# Fitting an antibody to a Thoeris anti-defense 2-like protein

The surface this antibody covers is a patch of largely hydrophobic strands, bordered by loops and a short helix that carry lysines. It belongs to a Thoeris anti-defense 2-like domain-containing protein from Bacilli. Every structure and binding effect described here is predicted by computation, not measured.

The target sequence, possibly one domain of the protein: MNIREAIDIALPKGKAITRKEWQKEERMLWIIPTNTSACMILLSNREPVERKLLLGWQPTAEDLQADDWVTY

The starting antibody Fv: VH: EVQLVESGGGLVQPGGSLRLSCAASGFTYDFYLNHWVRQAPGKGLEWVAYILPRFGVISYADSVKGRFTISADTSKNTAYLQMNSLRAEDTAVYYCARIDLLLLLGIKTEENYDEDYWGQGTLVTVSS VL: DIQMTQSPSSLSASVGDRVTITCRASQSINDLLAWYQQKPGKAPKLLIYSASSLYSGVPSRFSGSRSGTDFTLTISSLQPEDFATYYCQQFYNGILTFGQGTKVEIK

Folding the sequences together gives this model.
Amino acid sequence: MNIREAIDIALPKGKAITRKEWQKEERMLWIIPTNTSACMILLSNREPVERKLLLGWQPTAEDLQADDWVTY
Amino acid sequence: EVQLVESGGGLVQPGGSLRLSCAASGFTYDFYLNHWVRQAPGKGLEWVAYILPRFGVISYADSVKGRFTISADTSKNTAYLQMNSLRAEDTAVYYCARIDLLLLLGIKTEENYDEDYWGQGTLVTVSS
Amino acid sequence: DIQMTQSPSSLSASVGDRVTITCRASQSINDLLAWYQQKPGKAPKLLIYSASSLYSGVPSRFSGSRSGTDFTLTISSLQPEDFATYYCQQFYNGILTFGQGTKVEIK
Repeated sequence: MNIREAIDIALPKGKAITRKEWQKEERMLWIIPTNTSACMILLSNREPVERKLLLGWQPTAEDLQADDWVTY
Repeated sequence: EVQLVESGGGLVQPGGSLRLSCAASGFTYDFYLNHWVRQAPGKGLEWVAYILPRFGVISYADSVKGRFTISADTSKNTAYLQMNSLRAEDTAVYYCARIDLLLLLGIKTEENYDEDYWGQGTLVTVSS
Repeated sequence: DIQMTQSPSSLSASVGDRVTITCRASQSINDLLAWYQQKPGKAPKLLIYSASSLYSGVPSRFSGSRSGTDFTLTISSLQPEDFATYYCQQFYNGILTFGQGTKVEIK
């Protein structure tokens, strides 16, 4: 699905979204959509440590145009 | 009824190891953060580590990095803290806690569990 | 590292008093601050999360507020069960930090 469709499902439940491309390497990245001052929250299980939970994730244009978004 | 029960505390010599367990029961939610917080005798609270088992996201306090390892076995609903190279300053009561990730982040939804639970604590004493 | 400076370290108050405890962050942490209560020999209990949100089951005499990096816990009318140690706790950038605690004692 596209990012809008994934957000429409995840946001009301406070669940995460991810790209299938990101999960090819053992589910490395996830996004928690929010309507708070935290904006979009990035979760990562990779280094560096300071990026494991990041407020205000900035998508690329490719991320916004992707069609491989899924809920998590 | 929701419960968290710590075990594995005890007396150990400097340089030794202990493994703490945190067995959870009565929880029906998997979008949570499990963390360890310690309190030295007569002192304040100090965060040690957390894990988000659903995502495999882990973080450690600087004071324990490289010596302690947090893990979770979701099939047993149990979190673990492996403590190696123990020092006298690691002497404390160790609390296991579980908190709803959305509650911690201040995110409100219709489906929040709003759960913050703590165990009773287990004493770790590091002494010759 | 984010440091939390909590004041006062202790205070004495009577039942019915208005009590104010302050916690200052060394840098911006948005609203990601919680307040915990701990009684001797017991685990901490959550009172306030997200700076000002009251946790379920917590009496309405407890409230939290934020002004920039300054956070305040207020007990509007102190009750006998409120004599305890109070901690602020931040969660920002995936790191947890506690303040040093404020002991509230009976006068």

Numbering runs sequentially along each chain. Antibody residues are marked heavy or light, and all others are the target's. Each variant is built from, and compared with, the best design so far.

## 1. Heavy L101V/light G94P

Heavy Leu101 in CDR-H3 grazes the target's Ile32, and light Gly94 in CDR-L3 grazes Leu53. Say we engineer in valine and proline: gain, loss, or no real change in predicted binding?

A large loss. The antibody can no longer be placed reliably on the target. Proline may distort CDR-L3, but either mutation could be responsible.

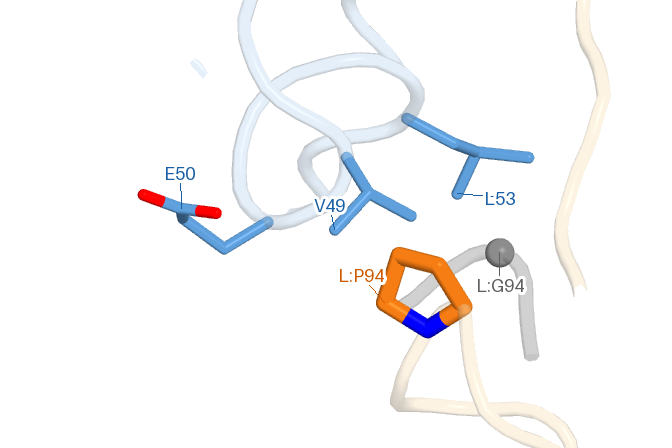
Light G94P, with the old residue in gray, the new one in orange and target Val49, Glu50 and Leu53 in blue. Throughout, dashed lines are the polar contacts of just the one model drawn; the discussion ignores those that don't recur across predictions.

## 2. Heavy F55V/I58W

In CDR-H2, heavy Phe55 nestles against the target's Ala16, Trp30, Leu43 and Tyr72, while heavy Ile58 skims Lys52. Do valine and tryptophan improve predicted recognition?

No, it worsens sharply, and no dependable binding arrangement emerges. Valine probably cannot fill the space the ring occupies, and tryptophan may crowd the loop.

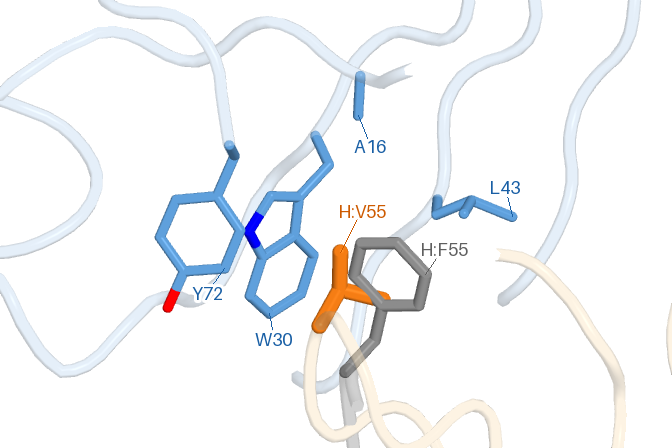
Heavy F55V with target Ala16, Trp30, Leu43 and Tyr72.

## 3. Heavy T109D/E110D

Heavy Thr109 in CDR-H3 rests on Pro12 and Lys13 of the target's helix, and heavy Glu110 just reaches Pro12. Is a variant with two aspartates predicted to be the better binder?

No, it is predicted to be worse. Neither aspartate keeps a lasting contact. Heavy Phe31 gains Gly14 and light Asn93 gains Glu50, apparently too little to make up for the loss at the helix.

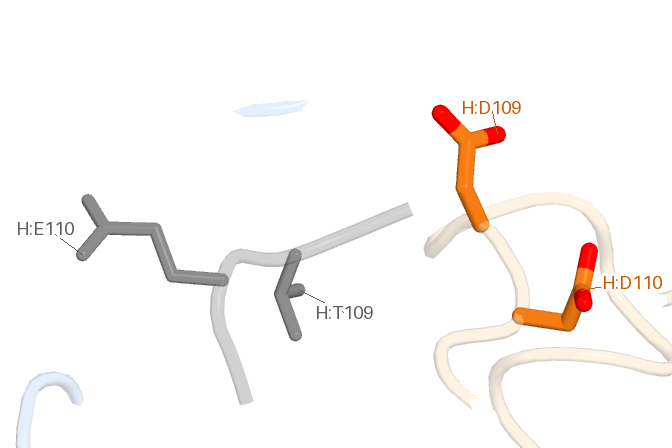
Heavy T109D/E110D, with the old binder laid onto the new pose and no target residue near enough to draw.

## 4. Heavy G56I/L105N

Heavy Gly56 in CDR-H2 brushes the target's Asn45, and heavy Leu105 in CDR-H3 lies against Ile41 and Leu53. Do isoleucine and asparagine make the modelled binder less effective?

Yes, far less, and its position becomes uncertain. Polar asparagine seems a poor partner for two hydrophobic side chains, though replacing a flexible glycine could also strain CDR-H2.

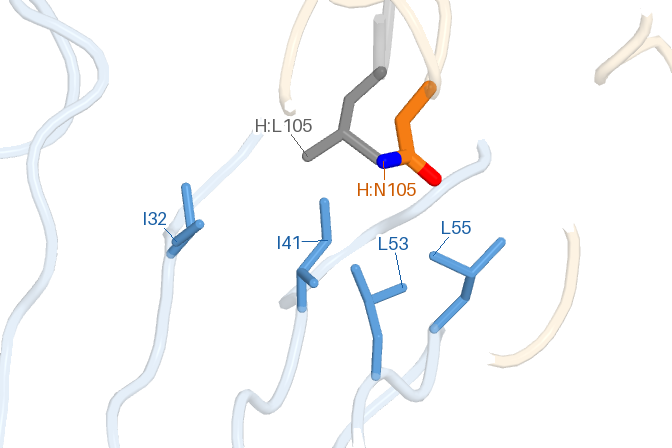
Heavy L105N with target Ile32, Ile41, Leu53 and Leu55.

## 5. Heavy V57I/S59V

In CDR-H2, heavy Val57 leans on the target's Lys52, while heavy Ser59 has no regular partner. If we put in isoleucine and valine, do we lose predicted affinity?

No, we gain it, and this becomes the best design so far. Heavy Ile57 keeps Lys52 and adds Leu43, Ser44 and Asn45, while heavy Val59 meets Val49. Both plausibly help by burying more surface.

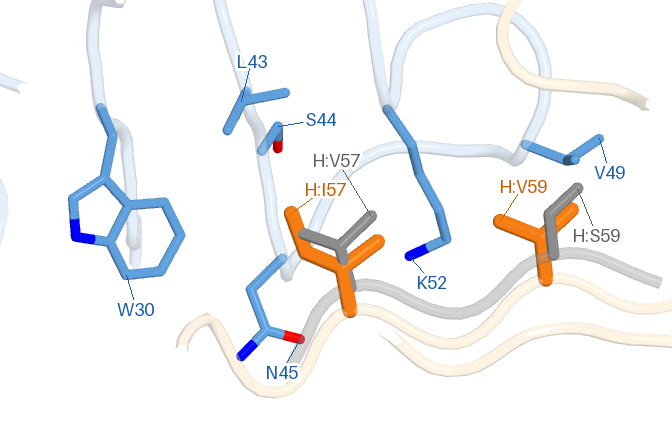
Heavy V57I/S59V with target Trp30, Leu43, Ser44, Asn45, Val49 and Lys52.

## 6. Heavy L102K/E111T

In CDR-H3, heavy Leu102 covers the target's Gly14 and heavy Glu111 lies along Lys13. What would you expect lysine and threonine to do to binding strength?

Probably nothing: the prediction hardly moves, and neither is kept. Heavy Lys102 still covers Gly14, presumably with its hydrocarbon stem. Heavy Thr111 lets go of Lys13, perhaps offset by heavy Phe31 meeting Ile32 and heavy Leu105 meeting Ile41.

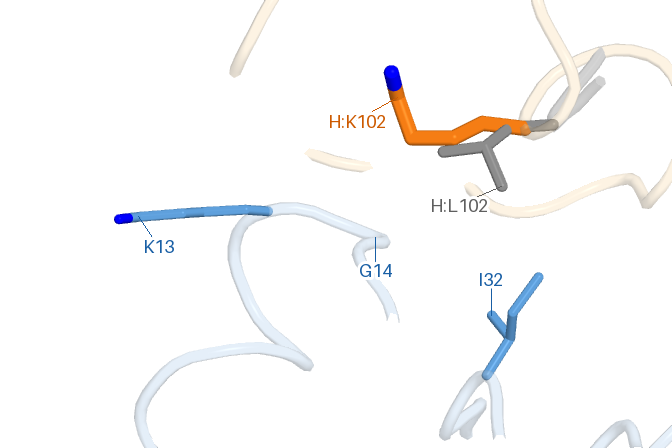
Heavy L102K with target Lys13, Gly14 and Ile32.

## 7. Light Y92M/N93T

In CDR-L3, light Tyr92 sits against the target's Leu55, and light Asn93 skims Val49, Glu50 and Leu53. Say we swap in methionine and threonine: does predicted binding rise, fall or hold?

It holds, and the variant is set aside. Light Met92 keeps Leu55, suggesting that a nonpolar chain can stand in for the ring. Light Thr93 still brushes Val49 and Glu50.

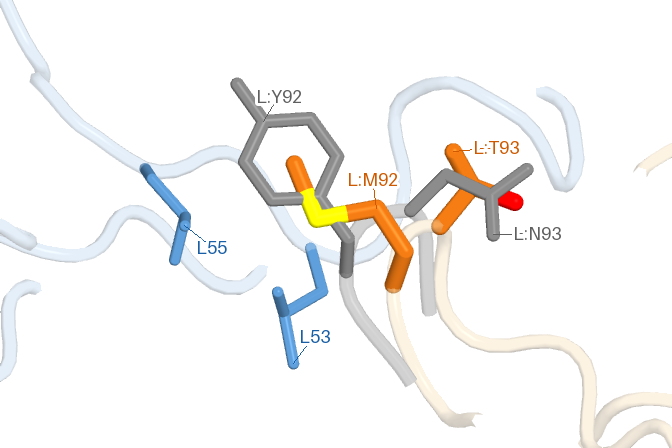
Light Y92M/N93T with target Leu53 and Leu55.

## 8. Heavy I58V/light I95L

Heavy Ile58 only grazes the target's Lys52, while light Ile95 in CDR-L3 presses on Val49. Do valine and leucine confer better predicted recognition?

No, it is essentially unaffected, so neither carries forward. Heavy Val58 still grazes Lys52, light Leu95 eases away from Val49, and heavy Leu105 picks up Ile41. These conservative swaps seem to trade only minor contacts.

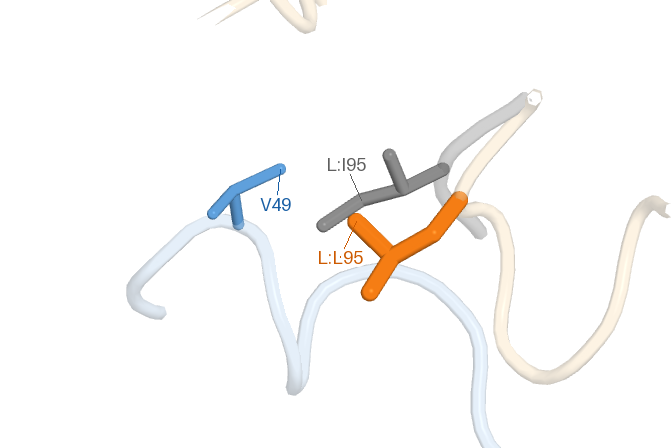
Light I95L with target Val49.

## 9. Heavy R54Y/light L32M

Heavy Arg54 in CDR-H2 lies against the target's Tyr72 and makes a backbone hydrogen bond to it. Light Leu32 in CDR-L1 just reaches Leu55. Is the variant with tyrosine and methionine predicted to bind better?

No, worse. Heavy Tyr54 stays against Tyr72 but loses the hydrogen bond. That may outweigh the closer contacts of light Met32 with Leu55 and heavy Leu105 with Ile41.

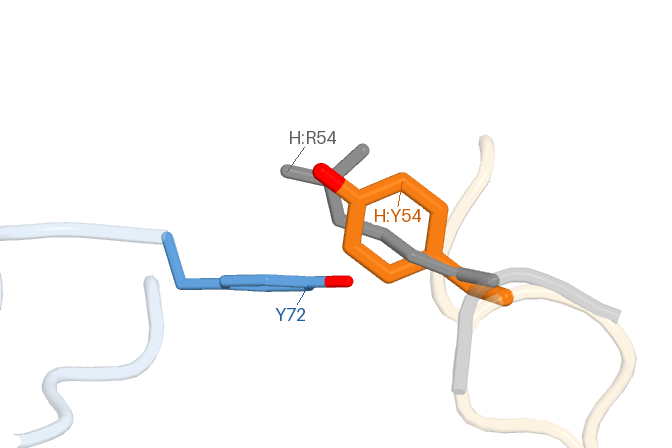
Heavy R54Y with target Tyr72.

## 10. Heavy F31M/light G94A

Heavy Phe31 in CDR-H1 now rests on the target's Lys15 and Ala16, and light Gly94 brushes Leu53. Do methionine and alanine render the binder less effective in the prediction?

No, more effective, and both carry forward. Heavy Met31 only skims Gly14, Lys15 and Ile32, and light Ala94 touches Val49, Lys52 and Leu53 just as faintly. The contacts do not explain this gain.

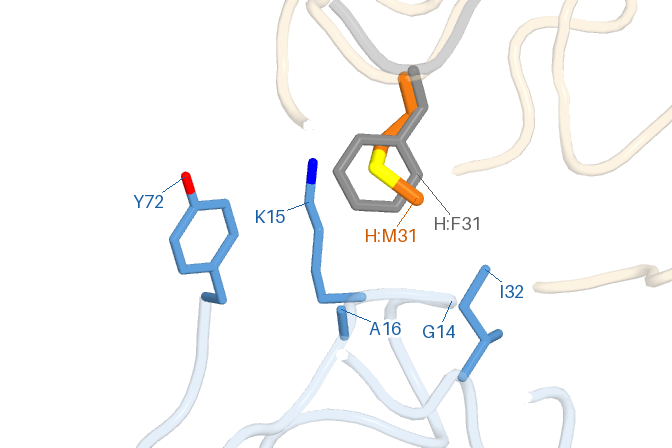
Heavy F31M with target Gly14, Lys15, Ala16, Ile32 and Tyr72.

## 11. Heavy D100N/L102I

Heavy Asp100 in CDR-H3 has no consistent partner, and heavy Leu102 covers the target's Gly14. If we make them asparagine and isoleucine, do we lose predicted affinity?

No, it stays level, and the best design so far stands. Heavy Asn100 remains unengaged, while heavy Ile102 adds Ile32. That gain may be cancelled by heavy Arg54 losing a hydrogen bond to Tyr72 and heavy Leu105 losing Leu53.

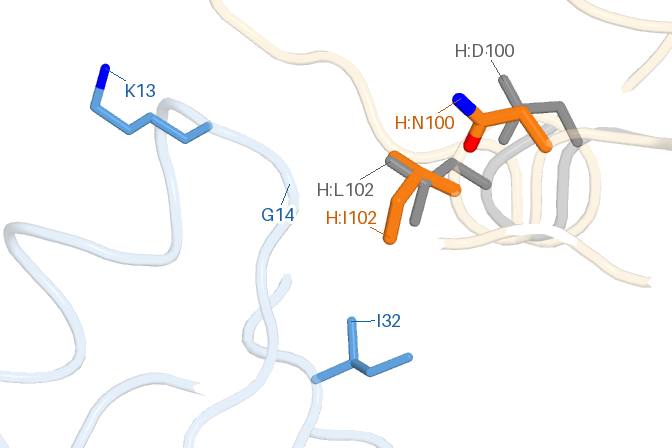
Heavy D100N/L102I with target Lys13, Gly14 and Ile32.

## 12. Heavy G56K/L101P

Heavy Gly56 and heavy Leu101 make glancing contact with the target's Asn45 and Ile32, respectively. What should we expect lysine and proline to do to binding, if anything?

Weaken it greatly, the prediction says. Heavy Lys56 still grazes Asn45, heavy Pro101 disengages, and heavy Leu102 takes up Ile32. Such small contact changes explain little, but removing a glycine or adding a proline may disturb loop shape.

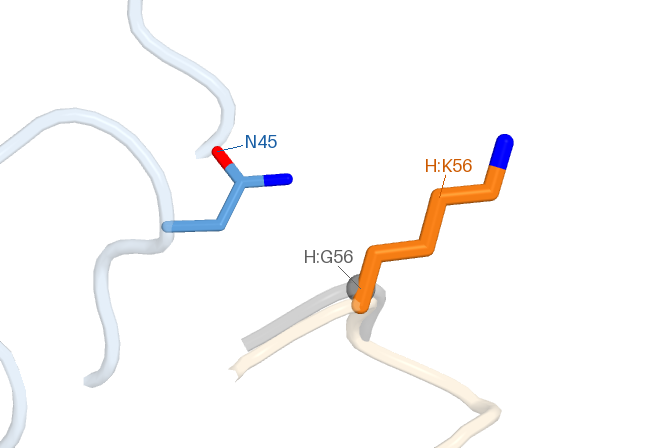
Heavy G56K with target Asn45.

## 13. Heavy I57V/light L32I

Heavy Ile57 spans the target's Leu43, Ser44 and Asn45, and light Leu32 brushes Leu55. Say we engineer in valine and isoleucine: a predicted gain, a loss, or neither?

A loss. Heavy Val57 reaches Asn45 and Lys52 but gives up Leu43 and Ser44, while light Ile32 still brushes Leu55. Heavy Thr109 gains Gly14, but heavy Phe55 loses a backbone hydrogen bond to Asn45. Valine's shorter reach looks the likelier cause.

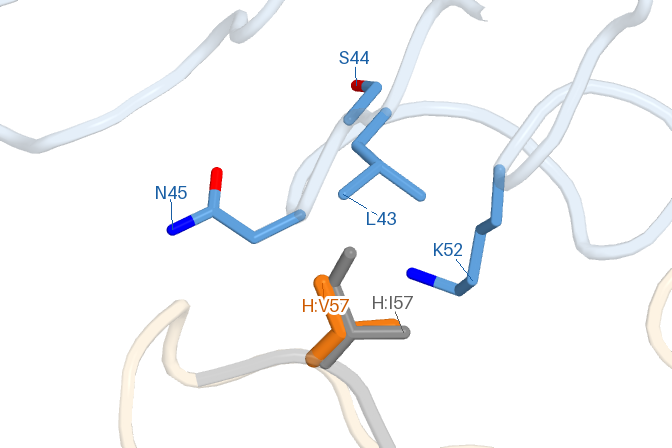
Heavy I57V with target Leu43, Ser44, Asn45 and Lys52.

## 14. Heavy I57L/G106N

Heavy Ile57 lies across the target's Leu43, Ser44 and Asn45, and heavy Gly106 in CDR-H3 skims Thr36. Do leucine and asparagine improve computed recognition?

No, it is about the same, and neither is adopted. Heavy Leu57 keeps those partners and adds Lys52, while heavy Asn106 still skims Thr36. Leucine appears to fit about as well as isoleucine.

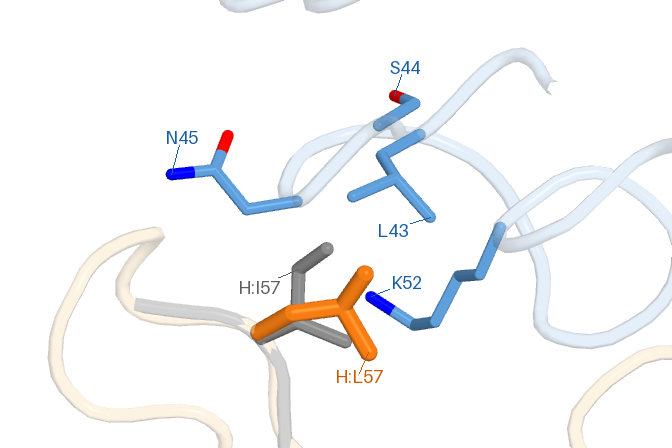
Heavy I57L with target Leu43, Ser44, Asn45 and Lys52.

## 15. Heavy I107Y/light L32A

Heavy Ile107 in CDR-H3 sits on the target's Thr34, and light Leu32 grazes Leu55. Is the variant with tyrosine and alanine predicted to be the better binder?

No, far worse. Heavy Tyr107 meets Leu11 and Thr36 and hydrogen-bonds to the Leu11 backbone, while light Ala32 still grazes Leu55. The antibody shifts: heavy Leu102 gains Ile32, but heavy Leu105 and light Phe91 lose Leu53, and heavy Phe55 loses its bond to Asn45. The larger ring may lever the binder out of place.

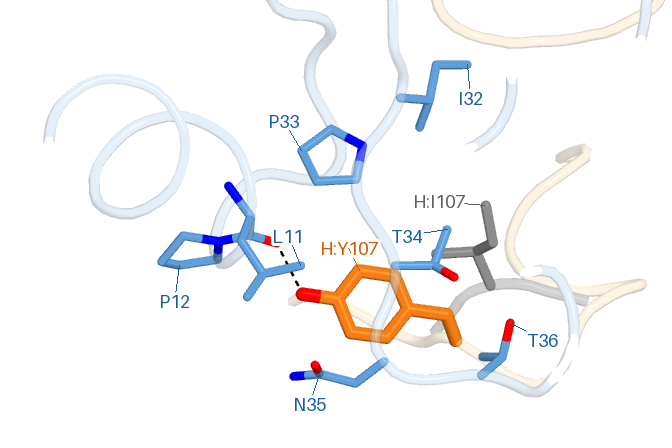
Heavy I107Y with target Leu11, Pro12 and Ile32 through Thr36.

## 16. Heavy I57F/light A94V

Heavy Ile57 covers the target's Leu43, Ser44 and Asn45, while light Ala94 skims Val49, Lys52 and Leu53. Do phenylalanine and valine make the modelled binder less effective?

Yes, much less. Heavy Phe57 trades Leu43 for Lys52, light Val94 presses on Val49 and Leu53, and light Tyr92 loses Leu55. Extra bulk at either site may keep neighboring residues from seating.

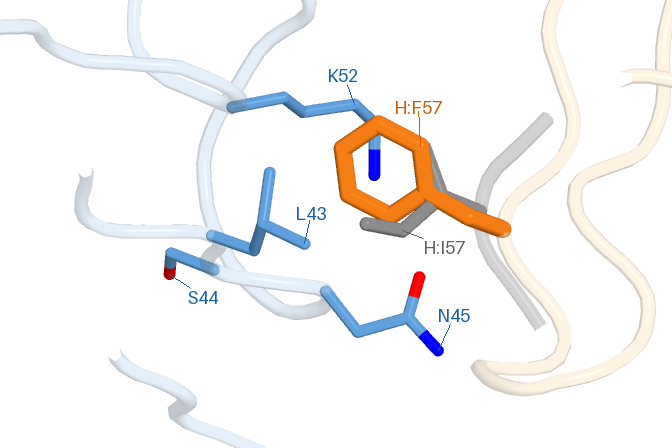
Heavy I57F with target Leu43, Ser44, Asn45 and Lys52.

## 17. Heavy V59S/light Y92H

Heavy Val59 rests against the target's Val49, and light Tyr92 against Leu55. If we substitute serine and histidine, do we lose predicted affinity?

Yes, it falls. Heavy Ser59 only grazes Val49 and light His92 disengages, although light Ala94 settles onto Val49. Both replacements are more polar, which probably suits these hydrophobic partners less.

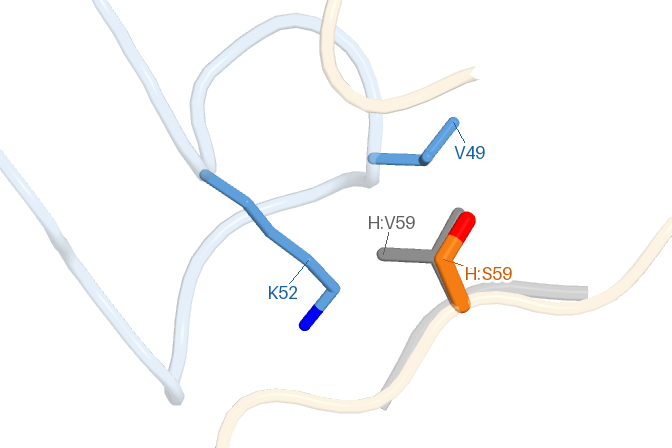
Heavy V59S with target Val49 and Lys52.

## 18. Heavy I57L/L105W

Heavy Ile57 contacts the target's Leu43, Ser44 and Asn45, and heavy Leu105 contacts Ile41 and Leu53. What would you expect leucine and tryptophan to do to binding strength?

They are predicted to strengthen it, and both are kept. Heavy Trp105 spreads over Ile32, Ile41, Leu43 and Leu53, and heavy Leu57 adds Lys52, though heavy Val59 loses Val49. Since heavy I57L/G106N changes little, tryptophan's broad hydrophobic face is the likelier source of the gain, but it is never tested alone.

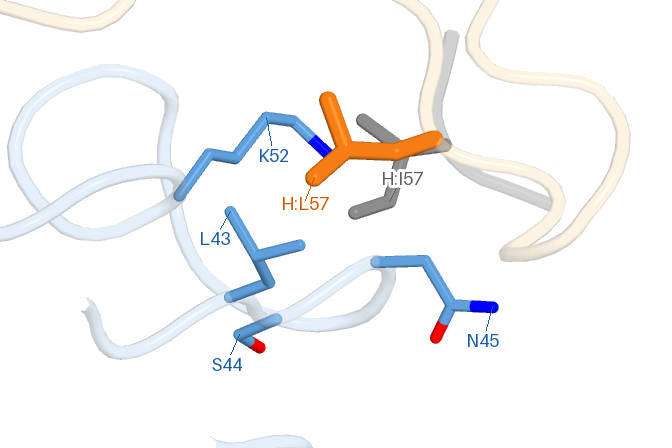
Heavy I57L with target Leu43, Ser44, Asn45 and Lys52.

## What this target wants

The best design overall carries heavy F31M/V57L/S59V/L105W and light G94A. It is predicted to bind far better than the start, with a confidently modelled interface.

Its sequence: VH: EVQLVESGGGLVQPGGSLRLSCAASGFTYDMYLNHWVRQAPGKGLEWVAYILPRFGLIVYADSVKGRFTISADTSKNTAYLQMNSLRAEDTAVYYCARIDLLLLWGIKTEENYDEDYWGQGTLVTVSS VL: DIQMTQSPSSLSASVGDRVTITCRASQSINDLLAWYQQKPGKAPKLLIYSASSLYSGVPSRFSGSRSGTDFTLTISSLQPEDFATYYCQQFYNAILTFGQGTKVEIK

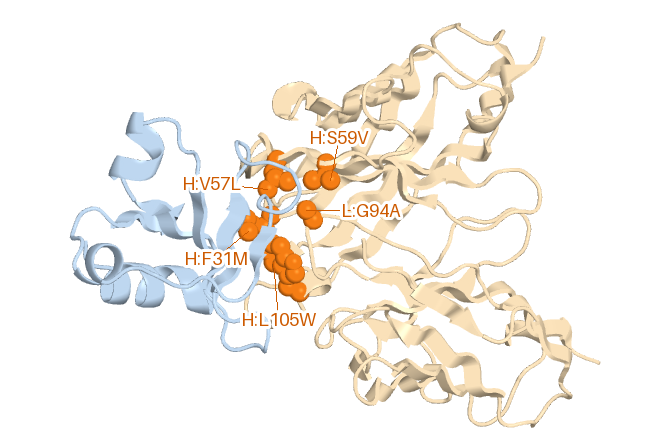
The final complex, with the target in pale blue, the binder in pale orange and side chains that differ from the start as orange spheres.

Because the mutations come in pairs, lessons about single positions are inferences. Above all, the predictions favor hydrophobic cover for the target's strands: an aromatic ring at heavy 55 against Ala16, Trp30, Leu43 and Tyr72, and a large nonpolar side chain at heavy 105. Heavy 57 does best with leucine or isoleucine, which reach Leu43 where valine and phenylalanine do not. Light Phe91 covers Leu53, and tyrosine or methionine at light 92 covers Leu55.

Around that core, the favored design has backbone hydrogen bonds from heavy Arg54 to Tyr72 and heavy Phe55 to Asn45. Heavy Asp30 forms a salt bridge with Lys15, light Asn30 bonds to the Ser37 backbone, and heavy Thr109 rests on the helix.

The predictions disfavor variants that put polar side chains against hydrophobic partners, bring proline into the CDR3 loops, replace heavy Gly56 or light Leu32, enlarge heavy Ile107, or go beyond alanine at light 94. They favor extending the hydrophobic contact while leaving the loops seated where they are.